The starting design is a 68-residue minibinder that lays two helices against its target, a BTB domain-containing protein from Metastrongylidae.

Target sequence: MAEISEHFLIEGKHRTFRIVAGGFTFYVIGHFLAEISSFFDAAFFGDFAEAREKVVTLQTDSAEDVAVFLEVVHPGERKKITERNCAIMMRYSDIWDISSLRTECTDYLHA

Starting binder sequence: MSLKQIESILKKIKKLIKKQLKDLKKEVKKMSPEEAEEYTKEINRIVKDLRKLYKKYSKKYKKAKKKQ

The two are predicted to dock like this:
């Protein structure tokens, strides 16, 4: 059972946008995620209710997978691509359109 | 992306799948039945995702080879 870091579970001065997944609420830097991801750009700053509420709900993703994603890409506690997370991180790079994450995953697969 | 690069990725994915299944067999011997069941589900999910990734790059390889 993976332990989820408390860093993202507590709102911070700049982590005021929320991702809800698997019964957990993750506090993130909305502008950062929007800069790297067209999905989060549309969700946090588009013309949807999510932008007004500063929240995105991920209905099919586990809290553990989302926590790993944030640890890999989000400023703060940075972690690396591993044999256990590379496939799900590649999937997230595709569905959330994050080219920097896609590059990290392909670099790992080439190593 | 070159054919050589795609082949390297396919080989790596196969190695990762092999390693996950080998480590699973080793680790479940150290666990209670309940822990082993949960761990097996986690590893099977990871392997499923790796197999999907293998299919994706296999398709890329076949497309790239036809254009050669």
């Amino acid at each position: 059972m993976a332990e989820i870091s408390e860093h993202f579970l507590i709102e911070g001065k700049h982590r005021t946008f929320r991702i809800v997944a698997g019964g957990f609420t993750f506090y993130v830097i909305g502008h950062f995620l929007a800069e790297i991801s067209s999905f989060f750009d549309a969700a946090f700053f588009g013309d949807f209710a999510e932008a007004r509420e500063k929240v995105v709900t991920l209905q099919t993703d586990s809290a553990e997978d989302v926590a790993v994603f944030l640890e890999v890409v989000h400023p703060g506690e940075r972690k690396k691509i591993t044999e256990r997370n590379c496939a799900i991180m590649m999937r997230y790079s595709d569905i959330w359109d994050i080219s920097s994450l896609r590059t990290e995953c392909t670099d790992y697969l080439h190593a | 992306m070159s054919l050589k690069q795609i082949e390297s990725i396919l080989k790596k994915i196969k190695k990762l799948i092999k390693k996950q299944l080998k480590d699973l067999k080793k680790e479940v011997k150290k666990m209670s039945p309940e822990e082993a069941e949960e761990y097996t589900k986690e590893i099977n999910r990871i392997v499923k995702d790796l197999r999907k990734l293998y299919k994706k790059y296999s398709k890329k390889y076949k497309k790239a080879k036809k254009k050669q």

The binder's first helix runs from target His110 and Leu109 to target Glu83. Its second helix packs against target Arg84, Ala87 and Met90, and forms salt bridges with target Arg84 and Asp94. All structures and binding effects here are computed estimates that experiments would have to confirm. Each trial edits the best design so far and is compared with it.

## Trial 1

Problem: Binder Leu16 packs against target Glu83, and binder Leu53 against target Ala87 and Met90. What follows from changing leucine 16 to tryptophan and leucine 53 to methionine?

Solution: The pair is predicted to destabilize the complex greatly and is dropped. No reliable binding pose emerges. Tryptophan may be too bulky, but either edit could be responsible.

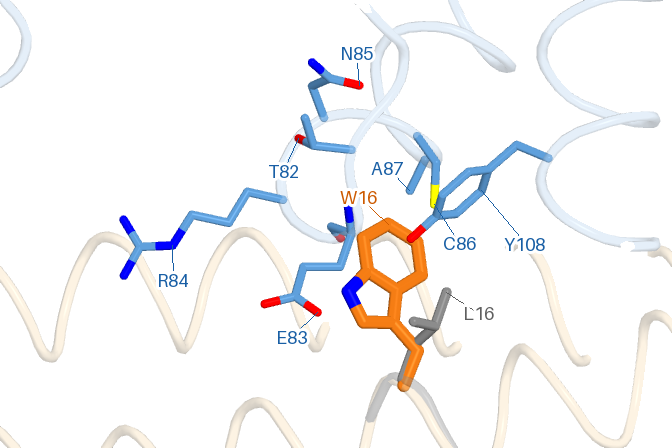
Leucine 16 to tryptophan, overlaid on the earlier pose near target Glu83 and Tyr108, with the old side chain gray, the new one orange and target residues blue. These views use one predicted model apiece and draw its polar contacts as dashes; the description keeps to bonds found in a majority of the models.

## Trial 2

Problem: Binder Ile9 packs on target Leu109 and His110, Asp49 grazes target Ala87 and Ile88, and Lys56 pairs with target Asp94. What if we change isoleucine 9 to histidine, aspartate 49 to tryptophan and lysine 56 to asparagine?

Solution: A large destabilization is predicted, and the edits are discarded. The binder has no dependable placement. Added polarity, added bulk and a lost charge pair are all possible causes.

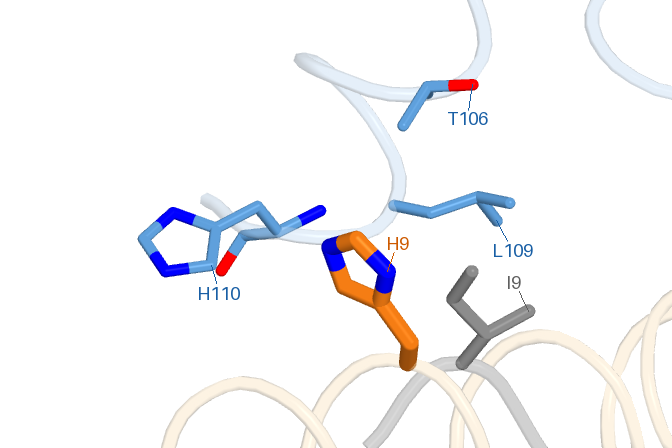
Isoleucine 9 to histidine, with target Thr106, Leu109 and His110.

## Trial 3

Problem: Binder Leu16, in the first helix, rests on target Glu83. What does leucine 16 to isoleucine do?

Solution: It is predicted to stabilize the complex and is carried forward. Ile16 still packs on Glu83, while binder Glu42 loses its salt bridge to target Arg84. The different branching may fit better, though the contacts do not explain the gain.

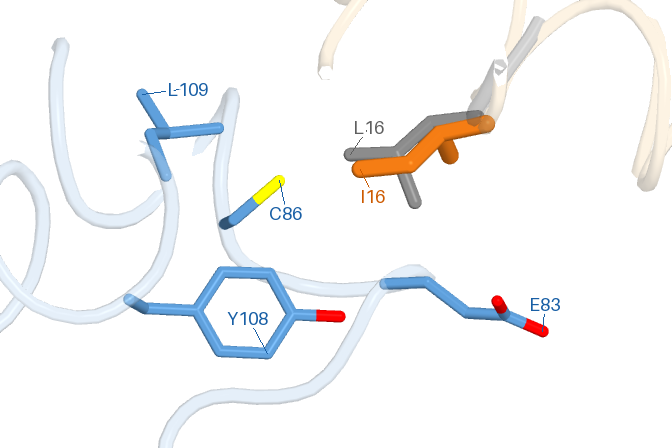
Leucine 16 to isoleucine, with target Glu83, Cys86, Tyr108 and Leu109.

## Trial 4

Problem: Binder Lys12 packs on target Leu109 and hydrogen-bonds to the target Ala111 backbone. Binder Gln20, Arg45 and Tyr57 meet target Glu83, Asp65 and Met90, respectively. What comes of lysine 12 to phenylalanine, glutamine 20 to arginine, arginine 45 to isoleucine and tyrosine 57 to serine?

Solution: The set is predicted to destabilize the complex severely and is not kept. With several contacts altered and no trustworthy pose, no single cause can be identified.

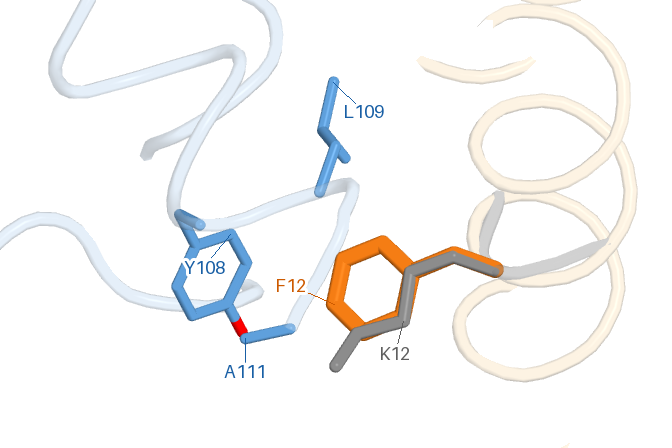
Lysine 12 to phenylalanine, overlaid on the earlier pose beside target Tyr108, Leu109 and Ala111.

## Trial 5

Problem: Binder Asp23 lies near the like charge of target Glu83. What is the effect of aspartate 23 to glutamate?

Solution: Predicted stability is essentially unchanged, so Asp23 stays. The longer side chain still holds a negative charge near Glu83, presumably leaving any repulsion in place.

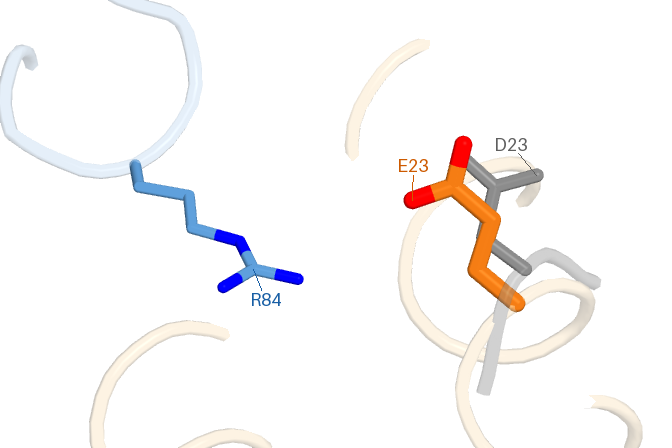
Aspartate 23 to glutamate, with target Arg84.

## Trial 6

Problem: Binder Gln5 packs on target His110, and binder Leu50 on target Ala87. How does the design respond to glutamine 5 to glutamate and leucine 50 to asparagine?

Solution: These edits are predicted to destabilize the complex and are set aside. Glu5 retains the His110 contact, but Asn50 only brushes target Glu83 and Ala87. Binder Glu42 regains its bridge to target Arg84, while binder Gln20 loses its hydrogen bond to Glu83. That lost bond may contribute.

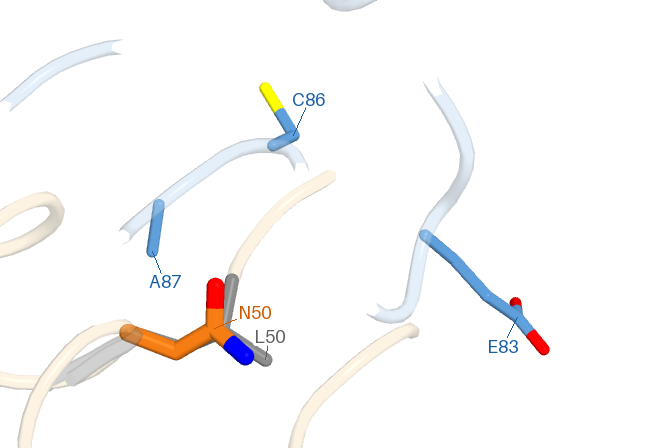
Leucine 50 to asparagine, with target Glu83, Cys86 and Ala87.

## Trial 7

Problem: Binder Ser8 skims target Leu109 and His110, Gln20 hydrogen-bonds to target Glu83, Leu53 packs on target Ala87 and Met90, and Lys56 now only just reaches target Asp94. What happens with serine 8 to tyrosine, glutamine 20 to alanine, leucine 53 to isoleucine and lysine 56 to arginine?

Solution: The prediction is a sharp destabilization, so none is retained. No convincing pose is found. Leu53 also changed in trial 1 and may be sensitive to shape, but neither trial isolates it.

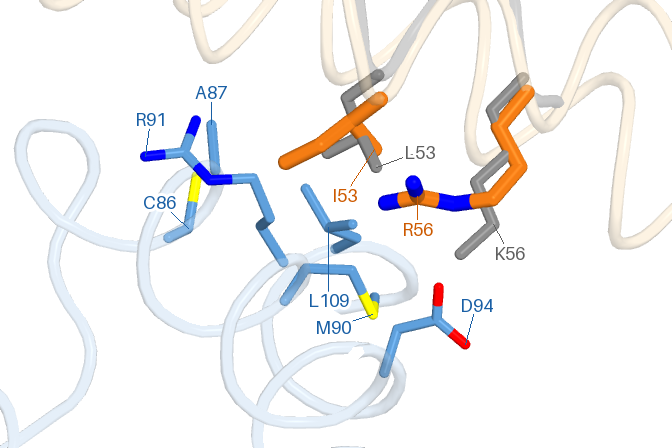
Leucine 53 to isoleucine and lysine 56 to arginine, overlaid on the earlier pose near target Ala87, Met90 and Asp94.

## Trial 8

Problem: Binder Asp23 sits near target Glu83 and Arg45 pairs with target Asp65, while Leu24 and Lys52 make no lasting target contact. What results from aspartate 23 to glutamate, leucine 24 to aspartate, arginine 45 to lysine and lysine 52 to glutamate?

Solution: Together they are predicted to stabilize the complex, and all are carried forward. Lys45 keeps the salt bridge, Glu23 remains near Glu83, and Asp24 and Glu52 stay off the target. Glu23 alone made no difference earlier. Reducing the lysine-rich binder's positive charge might help, but the contacts offer no clear explanation.

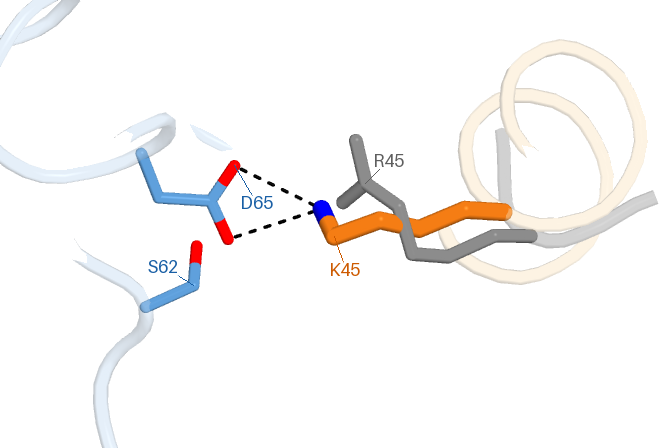
Arginine 45 to lysine, with target Ser62 and Asp65.

## Trial 9

Problem: Binder Gln5 and Leu50 still pack on target His110 and Ala87, respectively. What do glutamine 5 to glutamate and leucine 50 to asparagine do in this background?

Solution: This time the pair is predicted to stabilize the complex, and it is kept. Its own contacts match those in trial 6, but binder Gln20 does not lose its hydrogen bond. The reversal suggests that the effect depends on the surrounding sequence.

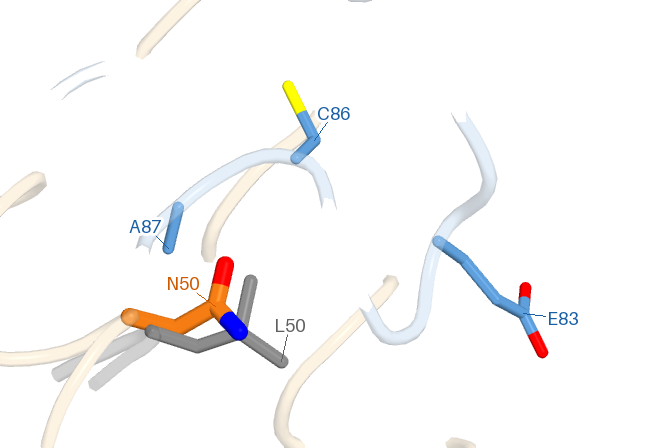
Leucine 50 to asparagine, with target Glu83, Cys86 and Ala87.

## Trial 10

Problem: Binder Ile13 makes only glancing contact with target Leu109. What about isoleucine 13 to methionine?

Solution: The edit is predicted to destabilize the complex, so Ile13 remains. Met13 does pack on Leu109, and binder Glu23 gains a salt bridge to target Arg84. These added contacts leave the loss unexplained.

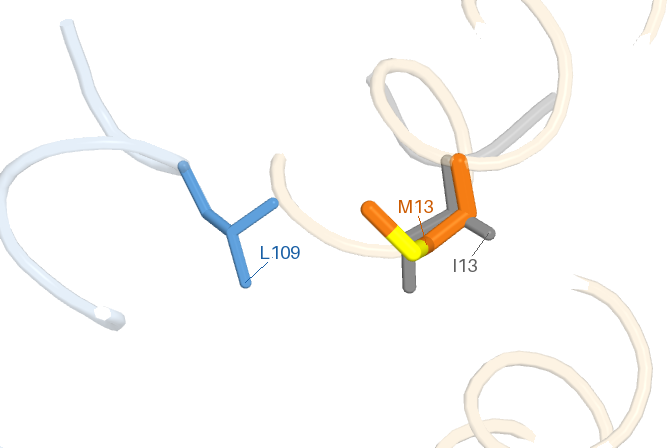
Isoleucine 13 to methionine, with target Leu109.

## Trial 11

Problem: Binder Lys19 packs and forms a salt bridge with target Glu83, Gln20 hydrogen-bonds to that same residue, and Lys15 has no persistent target contact. What follows from lysine 15 to arginine, lysine 19 to serine and glutamine 20 to leucine?

Solution: The combination is predicted to stabilize the complex and becomes the best design so far. Arg15 stays off the target, Ser19 grazes Glu83, and Leu20 grazes Glu83 and target Arg84. Binder Asp49 gains a salt bridge to target Arg91, although binder Lys45 also nears that positive charge. The new bridge may outweigh the polar contacts surrendered.

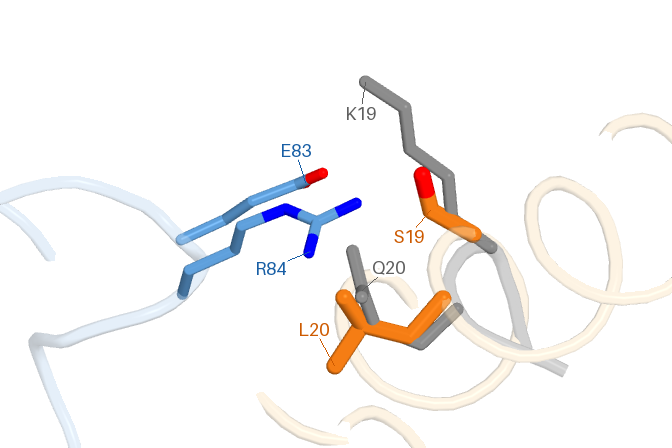
Glutamine 20 to leucine and lysine 19 to serine, with target Glu83 and Arg84.

## Trial 12

Problem: Binder Lys12 now packs on target Tyr108 and Leu109 and hydrogen-bonds to the backbone of target Tyr108 and Ala111. What does lysine 12 to tyrosine do?

Solution: On its own, it is predicted to destabilize the complex greatly, and Lys12 stays. Tyr12 preserves the packing but loses both hydrogen bonds, and binder Asp49 loses its bridge to target Arg91. Lysine's flexible, charged tip probably reaches backbone oxygens at the end of the target helix in a way an aromatic ring cannot.

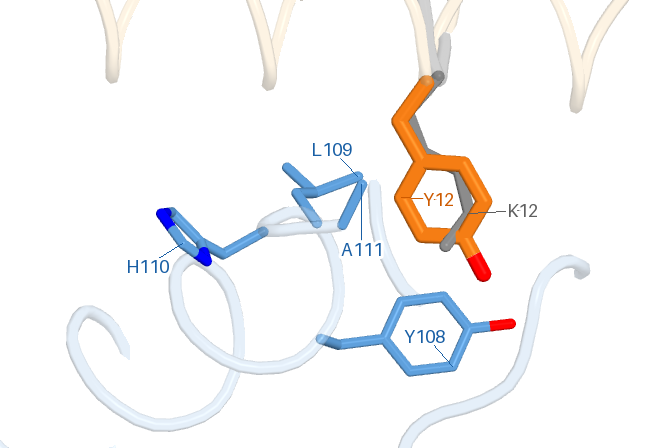
Lysine 12 to tyrosine, with target Tyr108, Leu109, His110 and Ala111.

## Trial 13

Problem: Binder Glu5 packs on target His110, and binder Asn50 lightly touches target Glu83 and Ala87. What if we change glutamate 5 to arginine and asparagine 50 to aspartate?

Solution: A large destabilization is predicted, and both are dropped. Arg5 adds a salt bridge to target Asp107, but binder Ile9 loses target His110 and binder Lys12 loses its bond to target Ala111. Asp50 also brings negative charge near Glu83. Either the disturbed first helix or charge repulsion could be responsible.

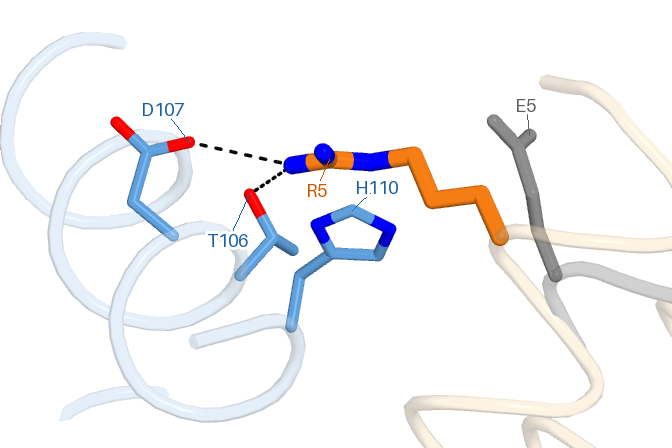
Glutamate 5 to arginine, with target Thr106, Asp107 and His110.

## Trial 14

Problem: Binder Ile9 packs on target Leu109 and His110, while binder Leu20 brushes target Glu83 and Arg84. How do isoleucine 9 to serine and leucine 20 to glutamate fare?

Solution: They are predicted to destabilize the complex and are not kept. Ser9 still meets Leu109 and hydrogen-bonds to His110. Glu20 pairs with Arg84 but approaches the like charge of Glu83, and binder Lys12 loses its bond to target Ala111. The new polar contacts may not repay these costs.

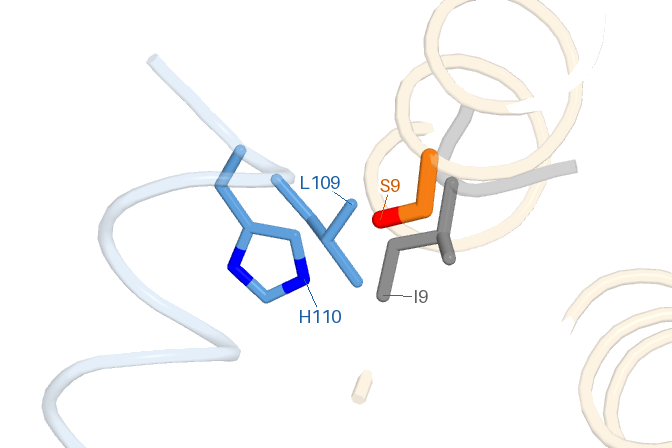
Isoleucine 9 to serine, with target Leu109 and His110.

## Trial 15

Problem: Binder Ile9 lies against target Leu109 and His110. What is the effect of isoleucine 9 to valine?

Solution: Predicted stability holds about level, and Ile9 is retained. Val9 keeps both contacts, suggesting that a smaller branched hydrophobe suffices. Elsewhere, binder Leu53 and Tyr57 gain packing on Leu109 while binder Asp49 loses its bridge to target Arg91, changes that may offset each other.

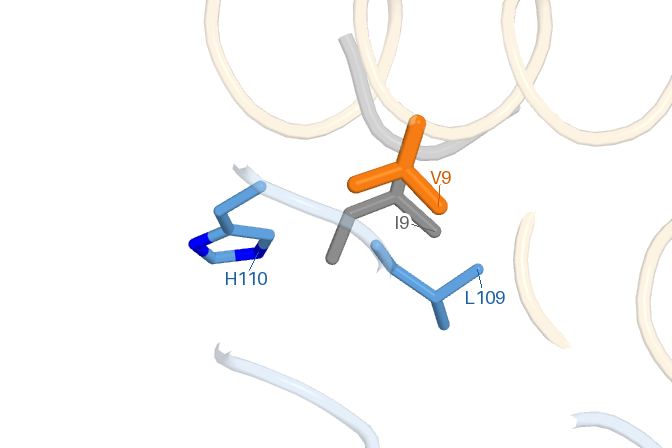
Isoleucine 9 to valine, with target Leu109 and His110.

## Trial 16

Problem: Binder Asn50 is in faint contact with target Glu83 and Ala87. What comes of asparagine 50 to arginine?

Solution: This edit is predicted to destabilize the complex severely and is discarded. No reliable pose remains. Leucine and asparagine were both accommodated here, so arginine may be too long, or its charge poorly placed near target Arg84.

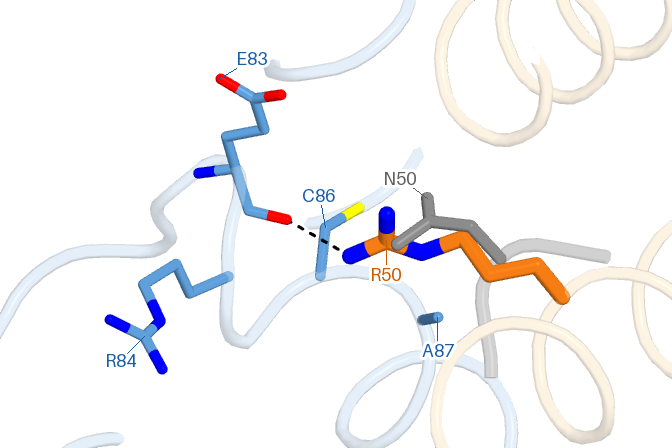
Asparagine 50 to arginine, with target Glu83, Arg84, Cys86 and Ala87.

## Trial 17

Problem: Binder Ile9 packs on target Leu109 and His110, and binder Lys45 pairs with target Asp65 near target Arg91. What happens with isoleucine 9 to methionine and lysine 45 to tyrosine?

Solution: The pair is predicted to destabilize the complex and is dropped. Met9 keeps the packing, while Tyr45 replaces the salt bridge with a hydrogen bond. Losing that charge pair is a plausible cause, though methionine may contribute.

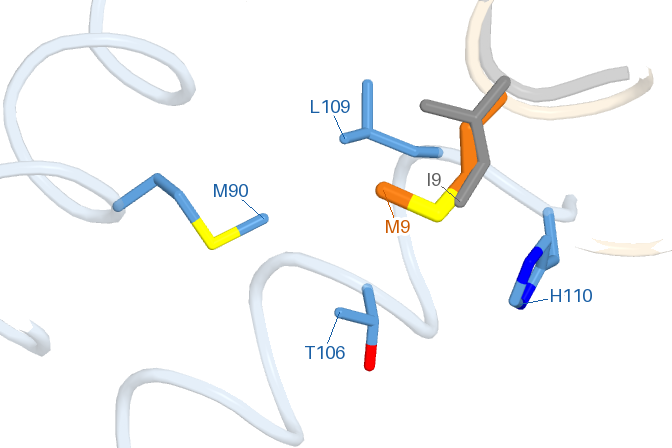
Isoleucine 9 to methionine, with target Met90, Thr106, Leu109 and His110.

## What the target wants

The best design overall comes from trial 11 and combines the edits of trials 3, 8, 9 and 11. It is predicted to form a much more stable complex than the starting design, with a confidently modelled interface.

Final binder sequence: MSLKEIESILKKIKRIIKSLLKEDKKEVKKMSPEEAEEYTKEINKIVKDNRELYKKYSKKYKKAKKKQ

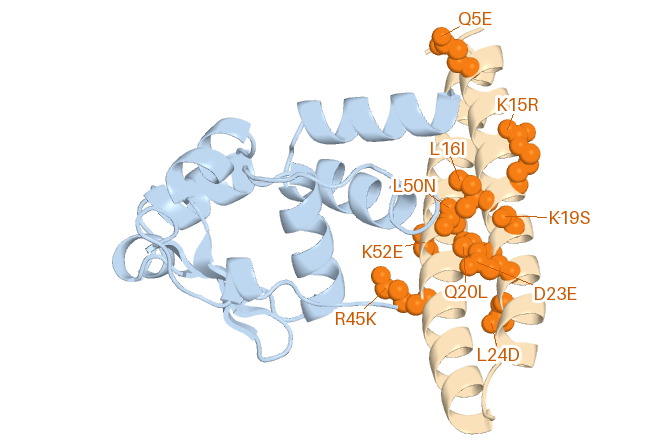
The whole final complex, with the target pale blue, the binder pale orange and side chains that differ from the start as orange spheres.

On the binder's first helix, the predictions favor lysine at 12 to reach the backbone of target Tyr108 and Ala111. They also favor branched hydrophobic side chains: isoleucine or valine at 9 against target Leu109 and His110, isoleucine at 13, and isoleucine at 16 against target Glu83. Binder Glu5 packs on target His110, and binder Glu23 pairs with target Arg84.

On the second helix, the favored design sets binder Leu53 and Tyr57 against the hydrophobic patch of target Ala87 and Met90, with binder Tyr39 and Ile46 meeting target Arg84. Complementary charges complete the interface: binder Lys45 with target Asp65, binder Asp49 with target Arg91, and binder Lys56 with target Asp94. None of these second-helix positions was tested alone.

The predictions argue against tyrosine at binder position 12, methionine at 13 and arginine at 50. Less certainly, they disfavor acidic side chains at 20 or 50, near target Glu83, and the loss of positive charge at 45. Above all, they favor preserving the backbone hydrogen bonds of binder Lys12 over adding new contacts that cost them.